User: The target is a PH domain-containing protein from Hyphomicrobiales: MDSISRYHLSAHEAGLWNVIDTTTGGPAEVEVDGKFMLLYKLPREEAEGWSRTLNAGLGAHRPSRAKP

The starting nanobody is: EVQLAESGGGLVEPGGSLRLSCAASGRFSSIFLMGWGRQAPGKQRELVATINSDGRIRYVDSVKGRFTISRDNAKNTVYLQMNSLKPEDTAVYYCNANYETEDDTYYNSWGQGTQVTVSS

Predicted structure:
Amino acid sequence: MDSISRYHLSAHEAGLWNVIDTTTGGPAEVEVDGKFMLLYKLPREEAEGWSRTLNAGLGAHRPSRAKP
Amino acid sequence: EVQLAESGGGLVEPGGSLRLSCAASGRFSSIFLMGWGRQAPGKQRELVATINSDGRIRYVDSVKGRFTISRDNAKNTVYLQMNSLKPEDTAVYYCNANYETEDDTYYNSWGQGTQVTVSS
């Protein structure tokens, strides 16, 4: 089975990075300490760590991001 | 908010080509990622191609070598050239934009979609 990784790194401006969720089209959301946060405009090393964790099926599950 | 207007879909034979266009309009300060997703019947919508504001491009493996994404930043328009089309490319294709407004609020918008049907 050829699966495409759900989460991928995408360069942002100024040396920052996003972790893109291919099912929503935008930055992934994760739960940290009971709050949801976007994986958006992160330092590269942090974005890489999240990408590895999420694609491995580990870490916090995220709901769909609600639009304002 | 940003409005996205897709065009270029249609019915085409296997091996044929289509070019999709999507123009962004409305209030935004920057559109840092544009792209195309597709949704086949009974499946979840997924991105197939993206392009950053600085021109960095990503494709999913199933379309590499056949699809080409490009962007005209002055017109806030993204294009998808689809060559060597296969029946499995049949889907509604949606334009996608990730943008910020001047108050630093992030938004993710999808267009209304344009049908691409590949059938003999």

Where do they meet?

Expert: Binder Phe32 and Leu33 cover target His12, Tyr40 and Ile20. CDR2 meets target His8 and Ala11, while CDR3 and the framework follow the target's Thr22–Pro27 loop. Numbering is sequential along each chain. All structures and binding outcomes here are computed, not measured.

User: Do the binder swaps Tyr106Asp and Tyr107His weaken the interaction?

Expert: Yes, it is predicted to weaken, with no reliable pose. Tyr106 in CDR3 covers target Pro27, Leu38 and Tyr40, a greasy patch that probably suits aspartate poorly. Tyr107 has no steady contact.

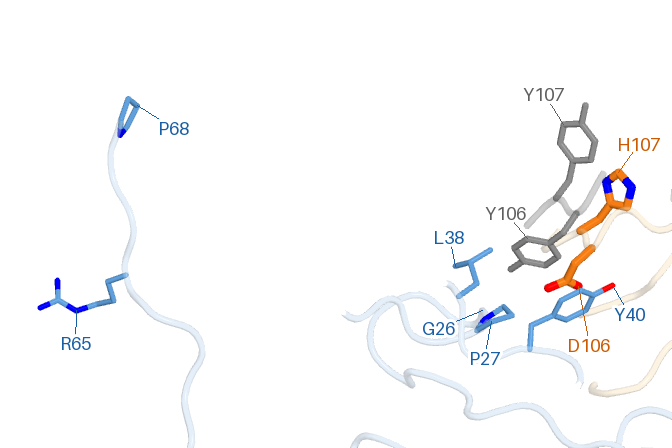
Tyr106Asp and Tyr107His near target Leu38 and Tyr40, with old side chains gray, new ones orange and target residues blue. In every panel, a dashed line is a polar contact in that particular model; the text counts only contacts that most of the models share.

User: Would you expect Ser53Lys and Asn98Tyr to loosen the hold?

Expert: Yes, predicted binding loosens and placement becomes uncertain. Ser53 only grazes target Glu13, but Asn98 hydrogen-bonds to the target's Gly25 backbone, where a ring may not fit.

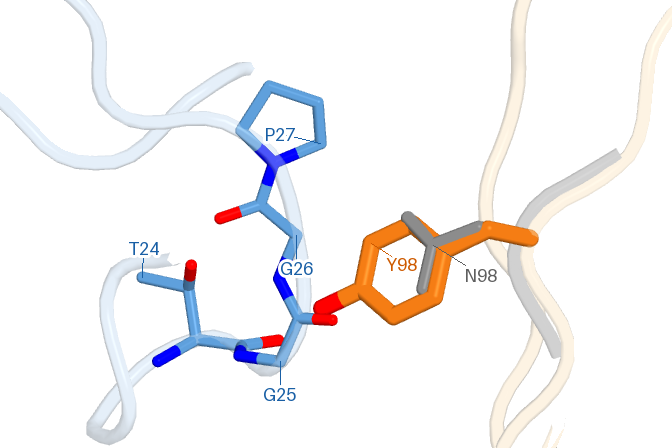
Asn98Tyr, overlaid on the earlier pose, near target Gly25.

User: What's your estimate for Tyr106Pro with Asn108Phe?

Expert: Binding strengthens, by this estimate, making this the best design so far. Pro106 keeps target Leu38 and Tyr40. Phe108 trades a hydrogen bond for packing along target Thr24, Gly25 and Gly26, plausibly because glycines leave room for a flat ring. Binder Asn96 also bonds to target Gly25, and binder Asp104 pairs with target Lys41.

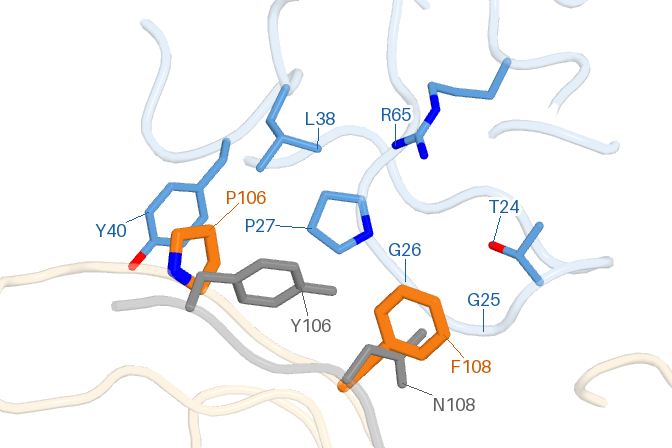
Tyr106Pro and Asn108Phe beside target Gly25, Gly26, Leu38 and Tyr40.

User: Do Leu33Tyr and Pro106Leu undermine that design?

Expert: Yes, severely in the prediction, which finds no dependable pose. Tyrosine may crowd target Ile20, where Leu33 rests, and losing proline may relax CDR3 against target Leu38 and Tyr40.

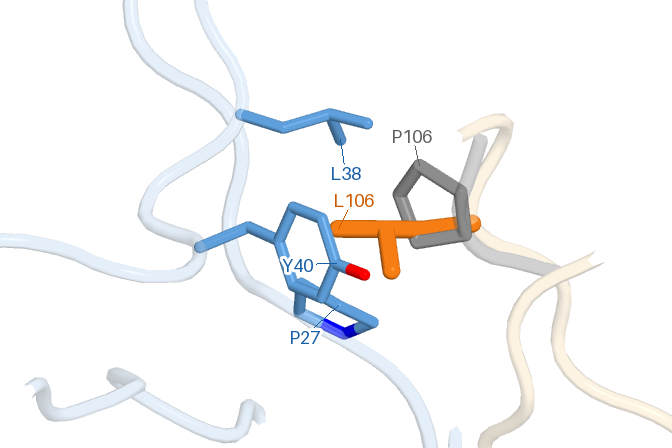
Pro106Leu, overlaid on the earlier pose, near target Leu38 and Tyr40.

User: Do Leu33Ile and Phe108Ile weaken the interaction?

Expert: Yes, the modelled interaction weakens. Ile33 still touches target Ile20, but Ile108 keeps only Gly26 of the target loop. Hydrogen bonds from binder Leu47 and Asn96 to that loop vanish too, suggesting the ring helps seat it.

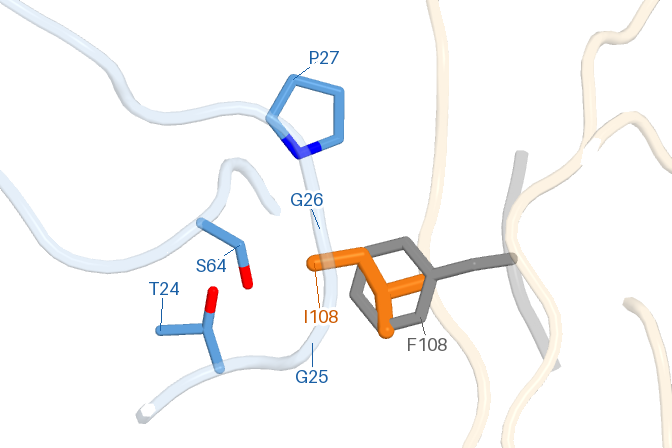
Phe108Ile beside target Thr24, Gly25 and Gly26.

User: Would Phe32Leu and Arg58Lys loosen the hold?

Expert: Yes, the predicted hold loosens greatly, with no trustworthy pose. Phe32 in CDR1 lies against the rings of target His12 and Tyr40, which leucine may cover less well. Arg58's contact with target His8 could also matter.

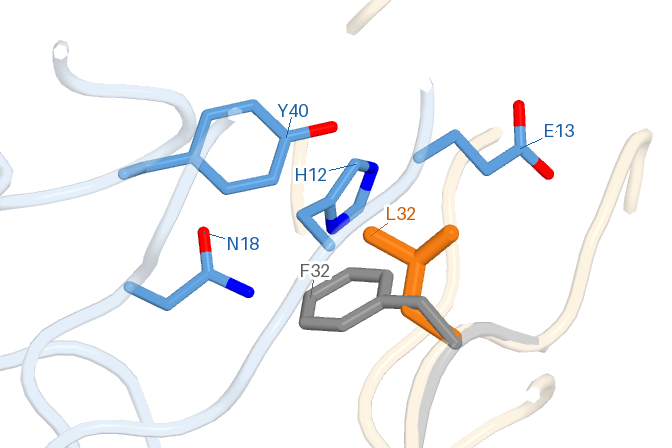
Phe32Leu, overlaid on the earlier pose, near target His12 and Tyr40.

User: How do you estimate Thr50Ile and Arg58Phe affect binding?

Expert: They preserve it, by this estimate. Both new CDR2 side chains touch target His8, and Phe58 reaches target Ile4, while binder Arg56 leaves target Ala11. The extra packing brings no clear gain, so neither swap stays.

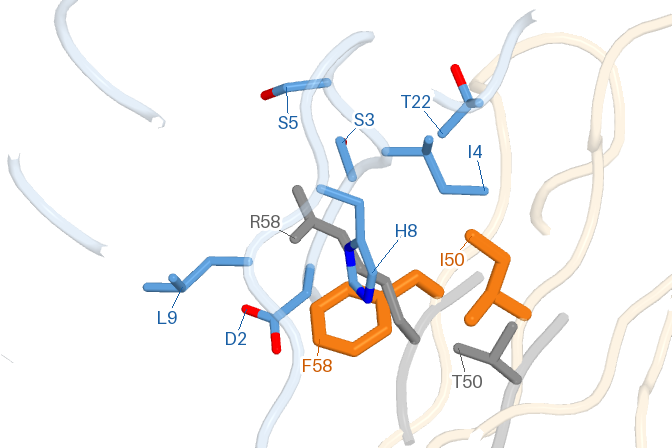
Thr50Ile and Arg58Phe near target Ile4 and His8.

User: Do Leu33Thr and Thr50Ala undermine the best design so far?

Expert: Yes, predicted binding falls sharply and the pose is unresolved. Thr50 hardly reaches target His8, so I suspect smaller, more polar Thr33 covers target Ile20 poorly.

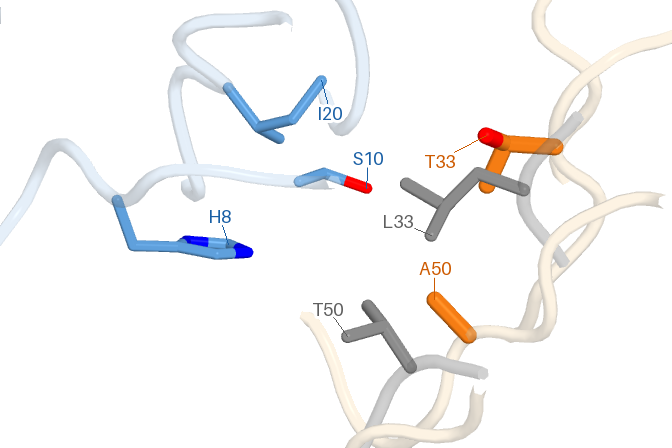
Leu33Thr and Thr50Ala near target His8 and Ile20.

User: Do Phe32Trp, Asn52Met, Asp54Gln and Asn98Pro weaken the interaction?

Expert: Yes, greatly in the model, leaving no credible pose. Methionine and proline cannot reproduce the asparagines' side-chain hydrogen bonds to target Ala11 and Gly25, and tryptophan may crowd target His12. Asp54 has no steady contact. No single cause stands out.

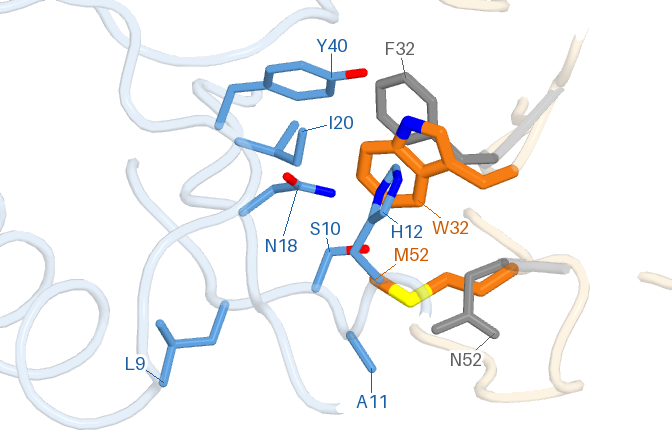
Phe32Trp and Asn52Met, overlaid on the earlier pose, near target Ala11, His12 and Tyr40.

User: Would you expect Phe32Ile and Asn96Phe to loosen the hold?

Expert: Yes, I'd expect a much looser hold, with placement uncertain. The pair removes both the ring against target His12 and Tyr40 and an amide that bonds to target Gly25.

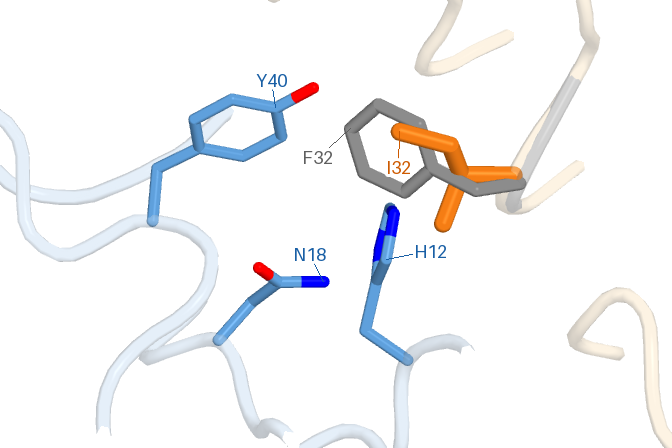
Phe32Ile, overlaid on the earlier pose, near target His12 and Tyr40.

User: What's your estimate for Phe32Leu with Pro106Arg?

Expert: Binding weakens sharply, by this estimate, without a reliable pose. Both positions normally touch target Tyr40, and arginine may also bring positive charge near target Lys41.

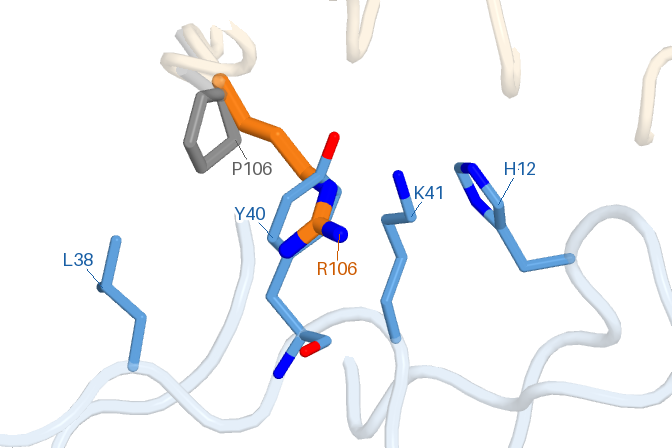
Pro106Arg, overlaid on the earlier pose, near target Tyr40 and Lys41.

User: Do Arg56His, Arg58Val, Asn96His and Asp104Tyr undermine the best design so far?

Expert: Yes, predicted binding drops and the pose is doubtful. The arginines touch target Ala11 and His8, Asn96 bonds to target Gly25, and Asp104 pairs with target Lys41. Tyrosine cannot form that salt bridge, but any of these swaps could contribute.

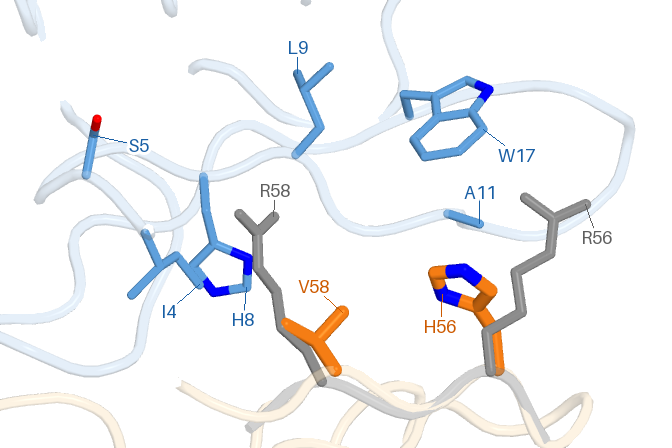
Arg56His and Arg58Val near target His8 and Ala11.

User: Do Phe32Gln and Pro106Ile weaken the interaction?

Expert: Yes, the computed interaction is far weaker, with no settled pose. Both residues flanking target Tyr40 change again. Every replacement of Phe32 has fared badly, though always alongside other swaps.

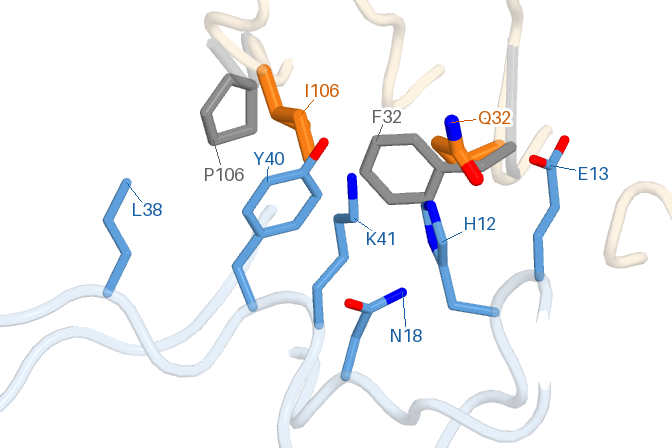
Phe32Gln and Pro106Ile, overlaid on the earlier pose, near target His12, Leu38 and Tyr40.

User: Would Ile57Thr and Glu100Asp loosen the hold?

Expert: No, the predicted hold is about the same, so neither is kept. Position 57 makes no steady contact either way. Shorter Asp100 gives up the salt bridge to target Lys41, keeps the hydrogen bond to target Tyr40 and adds one to target His12, apparently an even trade.

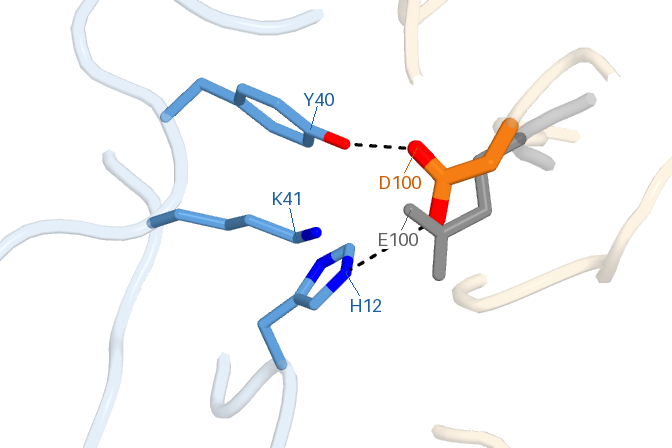
Glu100Asp beside target His12, Tyr40 and Lys41.

User: And your estimate for Arg58Ser with Glu100Asp?

Expert: Binding strengthens, by this estimate, and both carry forward. Asp100 bonds as in the previous round. Ser58 hydrogen-bonds to target His8 and touches target Asp2 and Ile4, whose backbone now pairs with that of binder Tyr59. Binder Lys64 bonds to target Ser3. The smaller serine probably lets the target's N-terminal tail lie alongside CDR2.

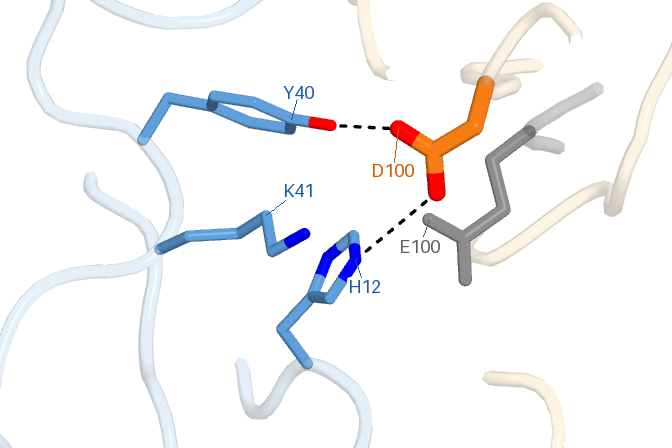
Glu100Asp with target His12, Tyr40 and Lys41.

User: Do Asn52Asp and Asp103Glu undermine that progress?

Expert: No, they build on it in the prediction, and both stay. Asn52 by now only brushes target Ala11, whereas Asp52 bonds to its backbone and touches target Ser10. Binder Ser53 gains a bond to target His12. Position 103 has no steady contact, so Asp52 is the likelier contributor.

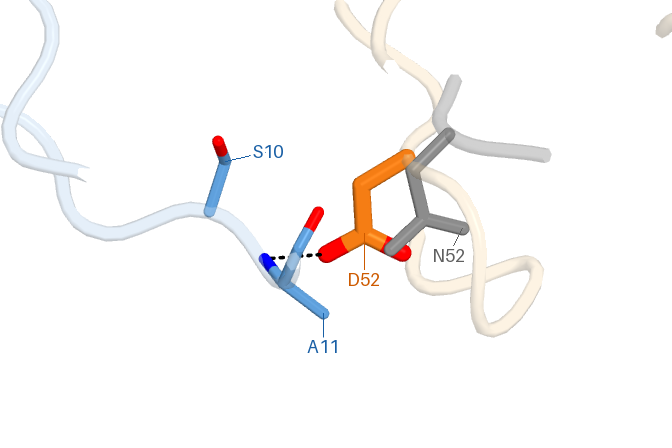
Asn52Asp beside target Ser10 and Ala11.

User: Do Asp52Tyr, Asp54Glu, Tyr59Thr and Tyr107Trp weaken the interaction?

Expert: Yes, predicted binding is far weaker and placement unclear. Asp52 and Asp54 sit against target Ala11, where larger residues may not fit. Tyr59 lines the target's tail, while Tyr107 has no steady partner.

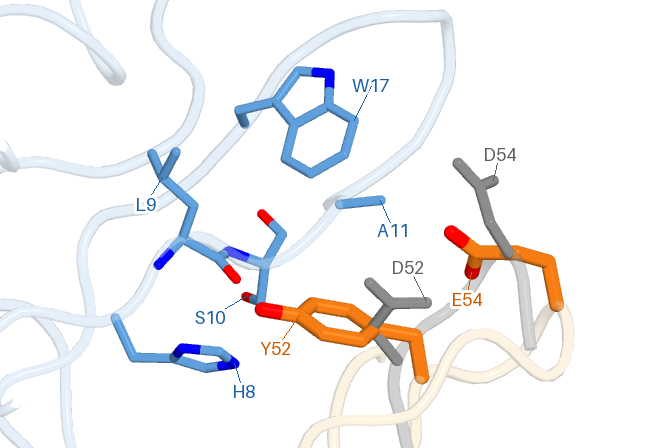
Asp52Tyr and Asp54Glu, overlaid on the earlier pose, near target Ser10 and Ala11.

User: Would you expect Ser58Asn and Tyr59Ile to loosen the hold?

Expert: Yes, it loosens in the model. Asn58 touches target His8 and bonds to target Leu9, but leaves the tail. Ile59 loses Tyr59's packing on target Met1 and its backbone bonds to target Asp2 and Ile4. Even backbone pairing seems to depend on the side chains here.

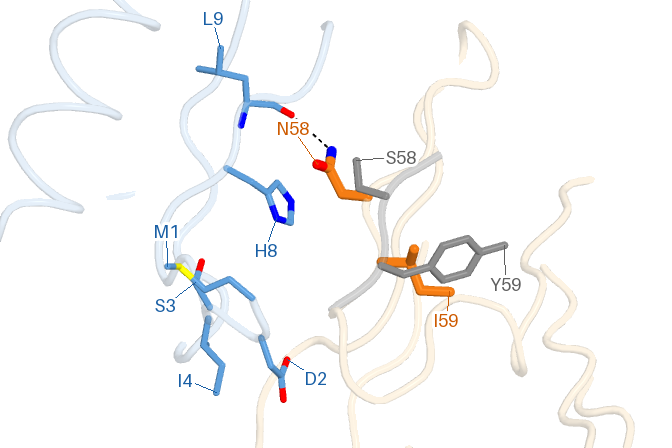
Ser58Asn and Tyr59Ile near target Asp2, Ile4, His8 and Leu9.

User: What's your estimate for Ser53Gly, Gly55Asp, Glu102Leu and Tyr107Gly?

Expert: Binding strengthens, by this estimate, and all are kept. Ser53's bond to target His12 gives way to a backbone bond between Gly53 and target Ala11, perhaps helped by glycine's flexibility. Binder Asp52 leaves target Ser10, and the other swapped positions make no steady contact, so contacts don't fully explain the gain.

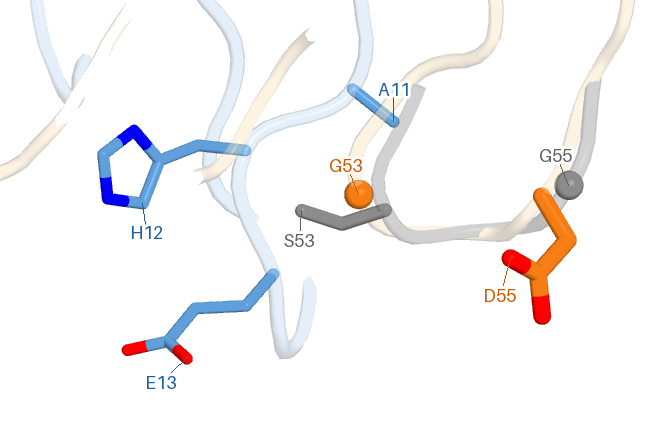
Ser53Gly and Gly55Asp near target Ala11, His12 and Glu13.

User: Which design is best overall?

Expert: That latest one, with a confidently modelled interface and far better predicted binding than the start: EVQLAESGGGLVEPGGSLRLSCAASGRFSSIFLMGWGRQAPGKQRELVATIDGDDRISYVDSVKGRFTISRDNAKNTVYLQMNSLKPEDTAVYYCNANYDTLEDTPGFSWGQGTQVTVSS

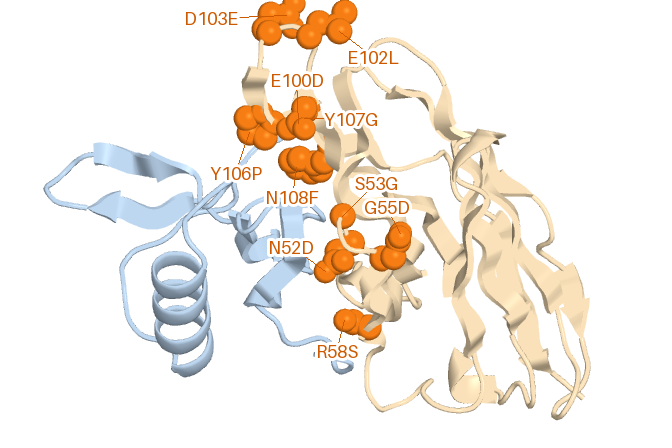
The final complex, target pale blue and binder pale orange, with side chains that differ from the start as orange spheres.

User: What does this target want from a binder?

Expert: The predictions favor Phe32 and Pro106 around target Tyr40, leucine at 33 on target Ile20, and Phe108 and Trp110 along the target's glycine loop, with Asn96 and Asn98 bonding to its backbone. They favor Asp52 and Gly53 at target Ala11, and small Ser58 beside Tyr59 for pairing with the target's tail. Asp100 bonds to target His12 and Tyr40, though it shows no clear advantage over glutamate, and Asp104 meets target Lys41.

They disfavor replacing Phe32 or Pro106, putting bulky groups at 52, 96 or 98, charge at 106, and disturbing the pairing at 58 and 59. Because the swaps come in groups, each single-position preference remains an inference.